# Editing an antibody Fv against ChrR

The starting design is an antibody Fv set against strands and loops of ChrR, a negative regulator of transcription from Gammaproteobacteria.

Target: MLEQEALLARHQWEPLAEGVFIATLYASGEEGPRAALLHYLPGARVANHLHRGFEHILILHGSQQDGAVTYGVGDLVIHRPGTGHDILSVEGCIALGIWEKPVQF

Starting design: VH: QVQLVQSGAEVKKPGSSVKVSCKASGGDFLYSLINWVRQAPGQGLEWMGGIFPYYNITNYAQKFQGRVTITADKSTSTAYMELSSLRSEDTAVYYCARWHLLVRLSDDDRHVWGQGTTVTVSS VL: QSVLTQPPSASGTPGQRVTISCSGSSSIMDKYNLNWYQQLPGTAPKLLIYDYNKRPSGVPDRFSGSKSGTSASLAISGLQSEDEADYYCAAFSYSKLDEVFGGGIKLTVL

The two are predicted to dock like this:
Amino acid sequence: MLEQEALLARHQWEPLAEGVFIATLYASGEEGPRAALLHYLPGARVANHLHRGFEHILILHGSQQDGAVTYGVGDLVIHRPGTGHDILSVEGCIALGIWEKPVQF
Amino acid sequence: QVQLVQSGAEVKKPGSSVKVSCKASGGDFLYSLINWVRQAPGQGLEWMGGIFPYYNITNYAQKFQGRVTITADKSTSTAYMELSSLRSEDTAVYYCARWHLLVRLSDDDRHVWGQGTTVTVSS
Amino acid sequence: QSVLTQPPSASGTPGQRVTISCSGSSSIMDKYNLNWYQQLPGTAPKLLIYDYNKRPSGVPDRFSGSKSGTSASLAISGLQSEDEADYYCAAFSYSKLDEVFGGGIKLTVL
Repeated sequence: MLEQEALLARHQWEPLAEGVFIATLYASGEEGPRAALLHYLPGARVANHLHRGFEHILILHGSQQDGAVTYGVGDLVIHRPGTGHDILSVEGCIALGIWEKPVQF
Repeated sequence: QVQLVQSGAEVKKPGSSVKVSCKASGGDFLYSLINWVRQAPGQGLEWMGGIFPYYNITNYAQKFQGRVTITADKSTSTAYMELSSLRSEDTAVYYCARWHLLVRLSDDDRHVWGQGTTVTVSS
Repeated sequence: QSVLTQPPSASGTPGQRVTISCSGSSSIMDKYNLNWYQQLPGTAPKLLIYDYNKRPSGVPDRFSGSKSGTSASLAISGLQSEDEADYYCAAFSYSKLDEVFGGGIKLTVL
């Protein structure tokens, strides 16, 4: 898999939430599809709200917990519209997110 | 435990610059969000700007845009705030404060303030 | 411009419960983390409450915070003379990396 430092150095990061950063790859206006990298520092959490469209998450480095399930490198997680979840990354992680609609963090 | 130790008091002339340091001891400097806040005599707290050292991301209050520069030296765990073109109304106590972004640390490490640095601008 | 409004002063007597308010727009109060700081005379501020109602360790449980609509409150029960201080609400955004302070309120213990 990709080395963490090389992956982080290749992108322009912005703060998103406490301990969470985002590097946008593609966005179609305010309400359209988008893709981004997410970087969770160790121990960071995101309380997700209702997904308005499909959310695809691929773990590139580290791991994250979604409830009782832990996802690691190479895992692809797909969330349906109308669902929500809390994410915790104990060790930190880098993930690729692809969304049909914006998600309110 | 994390402590923020700031540089000593300064007396400056109008038109000069001041650079205040804020050294963090204990805890992880990289996972810190360092804010700079000032307080003029008899006045409330005023946010000046902040830095996230991990990505070297800064933001400044519009009032200070163009006069303030905030930097961090990761090797010494020290943040700096430089204010240029000083005026008498810049006389204040300047504080650094830190939010720790690793939420698993104890609550008493979550947010700490430095002791403050008095800057007096007079001719 | 301050977008957080606090009354300029409040008072109480030892043992009394005092409530201090802070109000702002929905864009701030719905999106930012609201914190409370205590500043004793001649000292740096100290965090009392974070994210509306969370109390750091070491802060007595007679300090509590709450939110209702676009208003936040700091309550101090069992008021003590050492509670005489300035109290600031502040709103912080991790995504925008900015902070807004209320004007502060001077609490006098009579």

All structures and binding changes here come from computation on predicted interfaces, not from measurement. Binder residues are marked HC (heavy chain) or LC (light chain), unmarked residues belong to the target, and numbering is sequential along each chain.

In CDR-H2, HC Phe52, HC Tyr54, HC Tyr55 and HC Ile57 cover a largely hydrophobic patch formed by Leu8, Trp13, Pro15, Phe21, His39 and Leu41. HC Tyr31 and HC Leu101 also meet Leu41, HC Leu102 rests on Pro42, and HC Arg104 reaches Val90. HC Arg110 forms a salt bridge with Glu18, while LC Tyr94 and LC Ser95 lie along the strand from Leu16 to Glu18.

## HC Y55H/I57R/L101Y

The HC Y55H/I57R/L101Y mutant is predicted to bind less avidly than the running best, here the starting design. It cannot be placed reliably, so contacts offer no explanation. One possibility is that arginine suits Pro15 and Phe21 poorly compared with isoleucine.

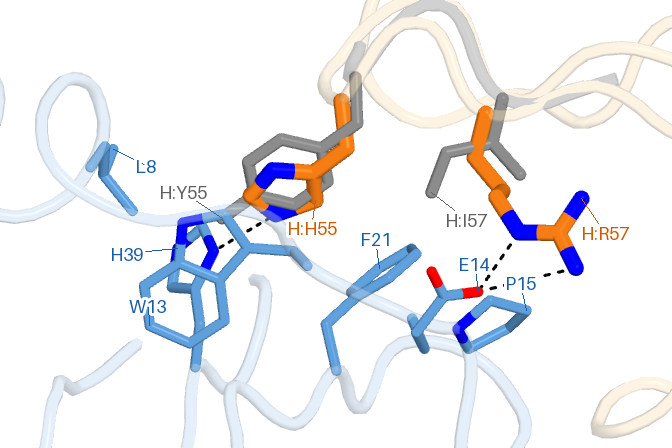
HC Y55H/I57R near Trp13, Pro15, Phe21 and His39, with old side chains gray, new ones orange and target residues blue. Dashes in these pictures mark polar contacts in a single prediction; some don't hold up in repeat predictions, and the text doesn't count them.

## HC Y55H/V103N

Against the running best, HC Y55H/V103N is predicted to make a far better binder. HC His55 keeps the tyrosine's contacts with Trp13 and Phe21 and its hydrogen bond to His39, and adds Leu8. HC Ile57 gains Trp13 and Glu14, while HC Asn103, like the valine, only grazes the target.

The smaller ring may let CDR-H2 settle closer, though neither edit is tested alone. Both carry forward.

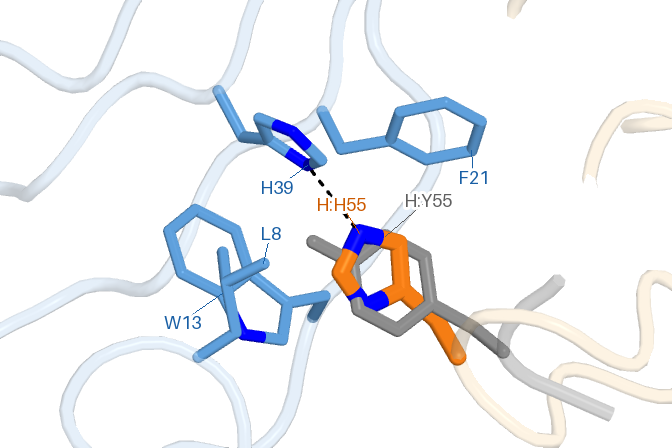
HC Y55H with Leu8, Trp13, Phe21 and His39.

## HC Y54I/R110K and LC Y94F

In the modelled complex, HC Y54I/R110K with LC Y94F binds more favorably than the running best. HC Ile54 trades Leu8 for Phe21 while staying on His39, and HC Lys110 preserves the Glu18 salt bridge. LC Phe94 keeps Glu18 but leaves Ala17. At Pro15, HC Phe52 gains contact as LC Leu97 loses it.

A compact hydrophobe against Phe21 plausibly helps, but the credit belongs to the group. All three edits are kept.

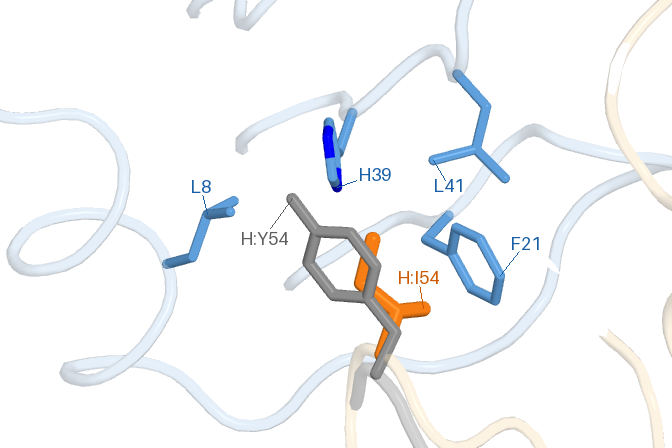
HC Y54I with Leu8, Phe21, His39 and Leu41.

## HC Y31E/F52G/L102D/N103R

Once HC Y31E/F52G/L102D/N103R is introduced, the predicted interaction weakens sharply. HC Gly52 has no side chain to cover Pro15 and Phe21, HC Glu31 shifts from Leu41 to Pro42, and HC Asp102 only brushes Pro42, where leucine sat. HC Arg103 reaches Glu18 and hydrogen bonds to the Arg45 backbone, which apparently cannot repay the lost hydrophobic contact.

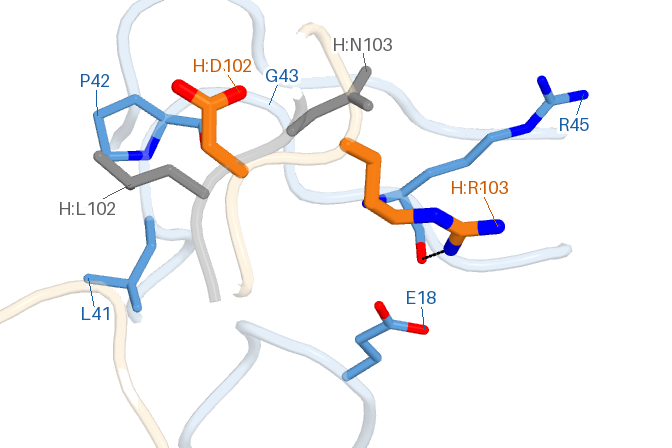
HC L102D/N103R with Glu18, Pro42, Gly43 and Arg45.

## HC Y31R/I54V/L101D and LC S95I

HC Y31R/I54V/L101D with LC S95I is expected to lower affinity greatly. HC Arg31 and HC Asp101 both leave Leu41, the shorter HC Val54 loses His39, and the HC Lys110 salt bridge breaks. LC Ile95 does add Ala17, but surrounding the nonpolar Leu41 with charges probably costs more.

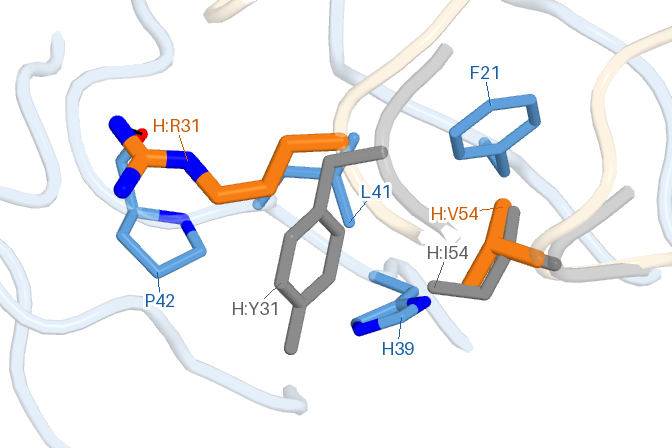
HC Y31R/I54V with Phe21, His39, Leu41 and Pro42.

## HC H100S/D108G

The HC H100S/D108G mutant is predicted to bind about as well as the running best, and is not kept. Histidine and serine both merely skim Glu18, and HC position 108 makes no lasting contact either way.

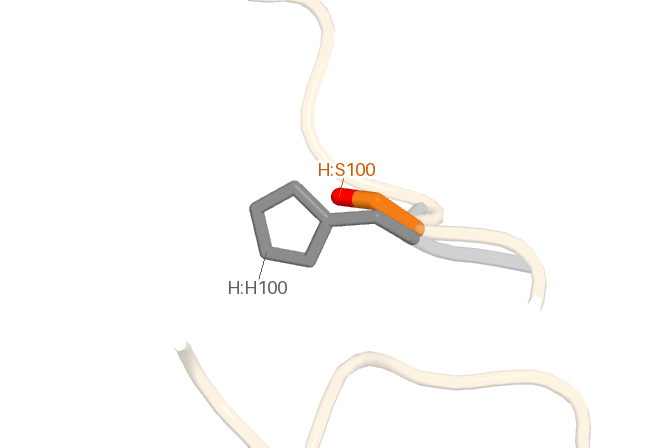
The site of HC H100S.

## HC H55V/I57Y/L102V

Against the running best, HC H55V/I57Y/L102V is predicted to give a poorer binder. HC Val55 loses Leu8 and, lacking a polar side chain, the hydrogen bond to His39. HC Tyr57 holds Glu14 and Pro15 but gives up Trp13 and Phe21. Since HC Val102 still meets Pro42, the CDR-H2 losses seem the likelier cause.

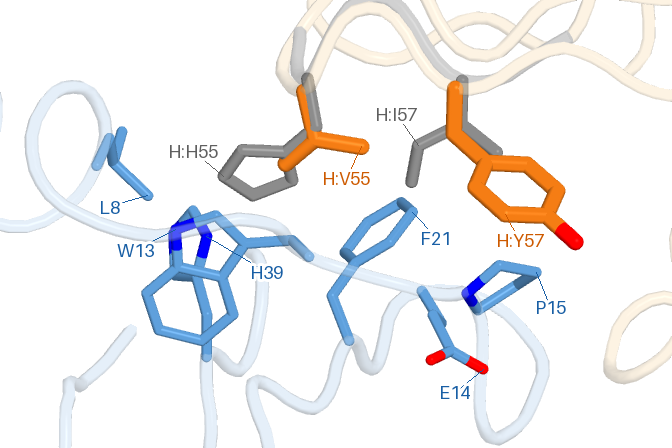
HC H55V/I57Y with Leu8, Trp13, Phe21 and His39.

## HC I54T/I57M

In the computed complex, the HC I54T/I57M variant binds far less favorably than the running best. HC Thr54 lets go of Phe21 and His39, whereas HC Met57 retains the isoleucine's partners. HC Phe52 slips from Pro15 toward Leu41, and HC His55 gains a hydrogen bond to Trp13. Threonine may be too small and polar for this patch, although a cost from methionine cannot be excluded.

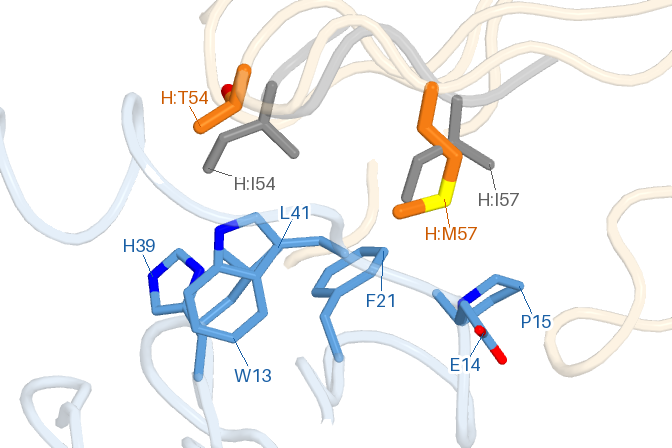
HC I54T/I57M with Trp13, Pro15, Phe21 and His39.

## HC Y31K/F52H/I57R and LC F94M

With HC Y31K/F52H/I57R and LC F94M in place, the modelled interaction becomes much weaker. No dependable binding geometry emerges, so the new contacts are unknown. The replaced HC residues cover Leu41, Pro15, Phe21 and Trp13, surfaces that likely disfavor charged or polar substitutes.

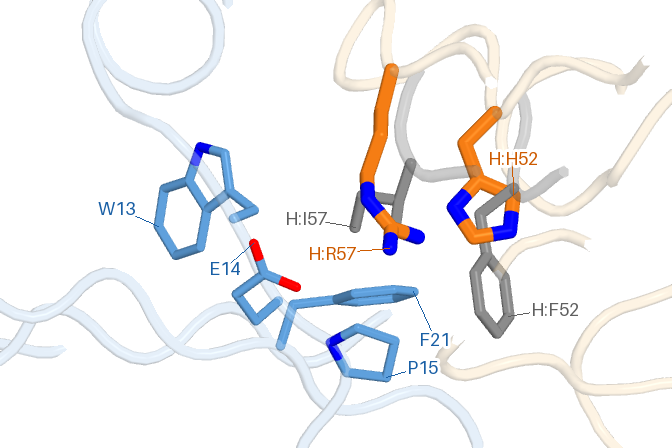
HC F52H/I57R with Trp13, Glu14, Pro15 and Phe21.

## HC I54Y and LC F94Y/S95K

HC I54Y with LC F94Y/S95K is expected to reduce affinity substantially. HC Tyr54 returns from Phe21 to Leu8, and HC Phe52 loses Pro15, reversing the earlier rearrangement. LC Tyr94 and LC Lys95 keep Glu18 and Leu16, respectively. This fits a preference for isoleucine at HC position 54, but the LC edits may contribute.

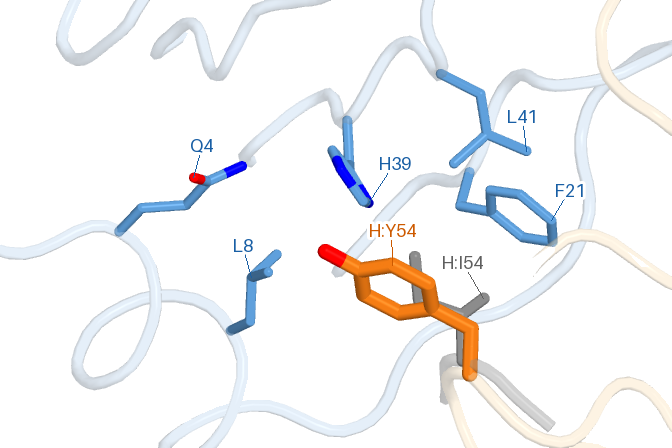
HC I54Y with Leu8, Phe21 and His39.

## HC F52Y/H100S and LC K31N/F92R

The mutant combining HC F52Y/H100S and LC K31N/F92R is predicted to bind more avidly than the running best. HC Tyr52 keeps an aromatic ring on Pro15 and Phe21, HC Ser100 hardly reaches Glu18, and neither LC position engages the target before or after.

The new contact is a hydrogen bond from the unedited HC Trp99 to Glu18, so the benefit may be indirect. All four edits carry forward.

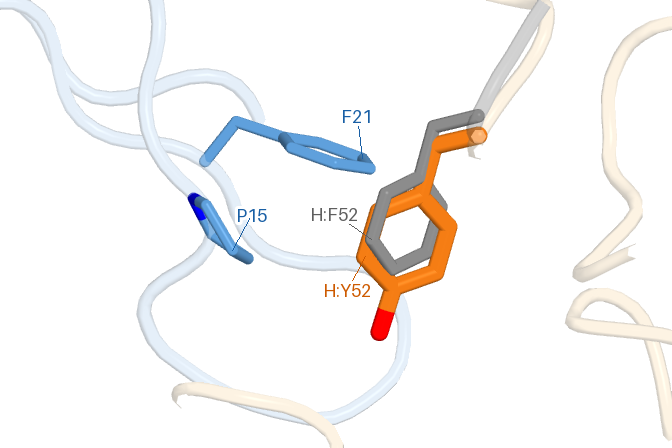
HC F52Y with Pro15 and Phe21.

## HC D28T/N103R/R104T

Against the running best, HC D28T/N103R/R104T is predicted to leave binding essentially unchanged, and is dropped. HC positions 28 and 104 stay off the target, while HC Arg103 gains Gly43 and a salt bridge to Glu18. That carboxylate already pairs with HC Lys110, so another cation may add little.

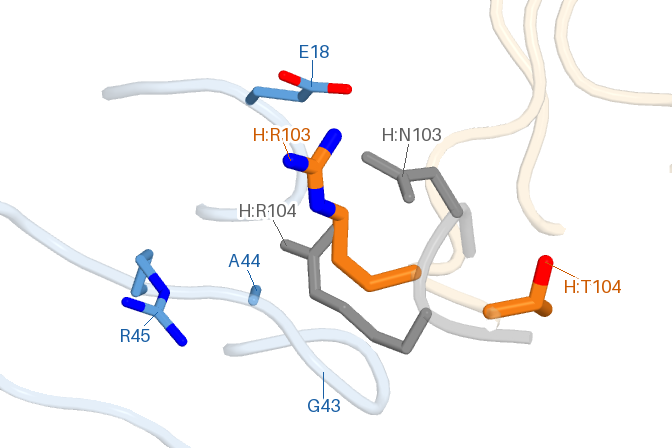
HC N103R/R104T with Glu18, Gly43 and Arg45.

## HC L30I/N56D and LC D30N

As modelled, HC L30I/N56D with LC D30N binds about as favorably as the running best, which stands. None of these side chains, old or new, holds a stable contact with the target.

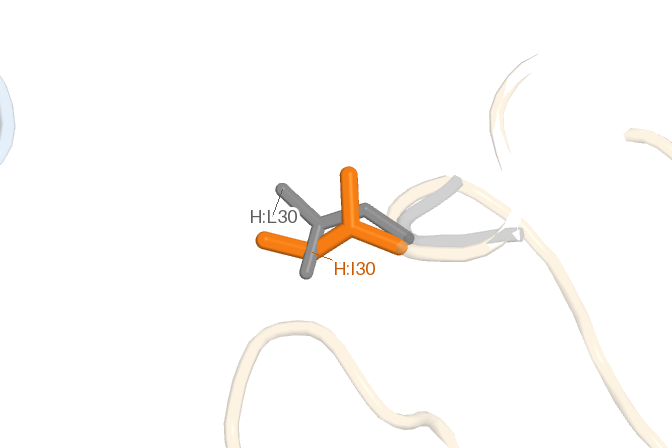
The site of HC L30I.

## HC N56D/L105P and LC D30N

Once HC N56D/L105P and LC D30N are introduced, the predicted interaction persists largely unaltered. These positions also make no firm contact, and even proline appears tolerated in this part of CDR-H3. The edits are not retained.

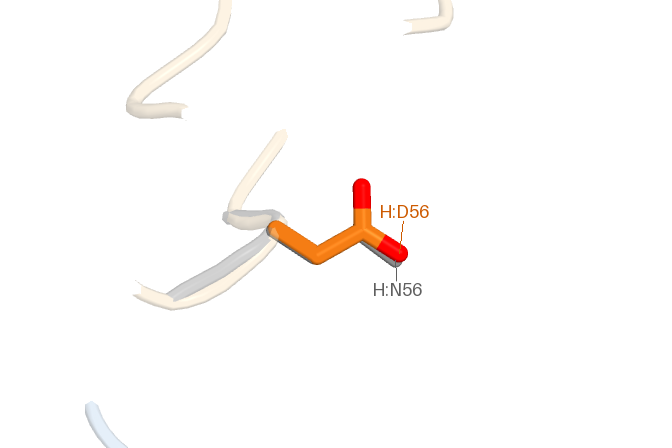
The site of HC N56D.

## HC Y52F/I54H/H55Y/R104S

HC Y52F/I54H/H55Y/R104S is expected to lower affinity steeply. HC His54 loses Phe21 and His39, and HC Tyr55 keeps the His39 hydrogen bond but loses Leu8. HC Phe52 retains its partners, and HC position 104 stays clear.

Glu18 also loses HC Trp99 and HC Lys110, pairing with LC Arg92 instead. Disruption at both sites probably contributes.

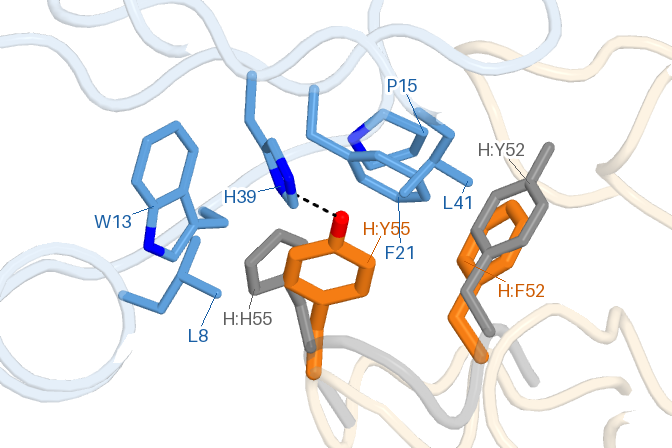
HC Y52F/H55Y with Leu8, Trp13, Pro15, Phe21 and His39.

## HC R104S and LC F94Y

The mutant with HC R104S and LC F94Y is predicted to bind less avidly than the running best. HC Ser104, like the arginine, sits away from the target. LC Tyr94 gains Ala17 and a hydrogen bond to Glu18, but HC Trp99 loses its own bond to Glu18. The hydroxyl may displace a better partner, though this edit is not isolated.

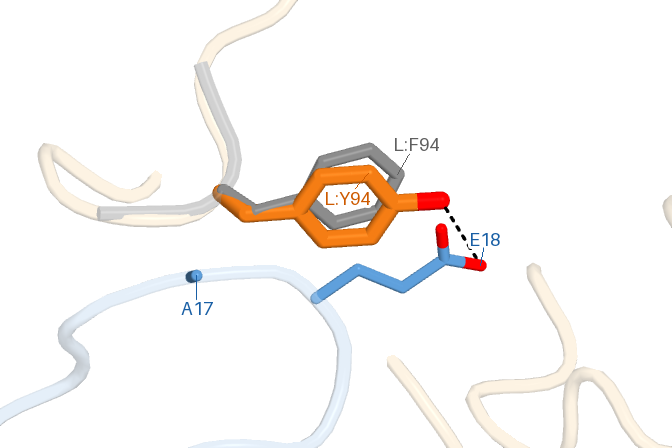
LC F94Y with Ala17 and Glu18.

## The overall best and what ChrR wants

The overall best carries HC F52Y/Y54I/Y55H/H100S/V103N/R110K and LC K31N/F92R/Y94F. It is predicted to bind far better than the start, with a confidently modelled interface.

Final design: VH: QVQLVQSGAEVKKPGSSVKVSCKASGGDFLYSLINWVRQAPGQGLEWMGGIYPIHNITNYAQKFQGRVTITADKSTSTAYMELSSLRSEDTAVYYCARWSLLNRLSDDDKHVWGQGTTVTVSS VL: QSVLTQPPSASGTPGQRVTISCSGSSSIMDNYNLNWYQQLPGTAPKLLIYDYNKRPSGVPDRFSGSKSGTSASLAISGLQSEDEADYYCAARSFSKLDEVFGGGIKLTVL

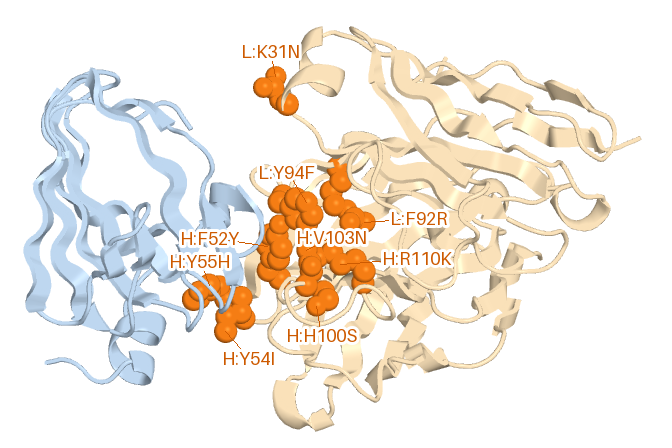
The whole final complex, with the target pale blue, the binder pale orange and side chains that differ from the start as orange spheres.

The predictions favor close, mostly hydrophobic coverage of Phe21 and its neighbors by CDR-H2. That means tyrosine or phenylalanine at HC position 52, isoleucine at HC positions 54 and 57, and histidine at HC position 55, touching Leu8 and Trp13 while hydrogen bonding to His39. Because the edits come in groups, these individual preferences are inferences.

They also favor nonpolar contact with Leu41 and Pro42, supplied by HC Tyr31, HC Leu101 and HC Leu102. Glu18 is best served by a cation at HC position 110, a hydrogen bond from HC Trp99 and the plain ring of LC Phe94.

The changes to avoid are charges on the hydrophobic patches, removal of the ring at HC position 52, and smaller, polar or aromatic replacements for HC Ile54. Extra bonds to Glu18 do not reliably improve predicted binding, particularly when existing partners are lost.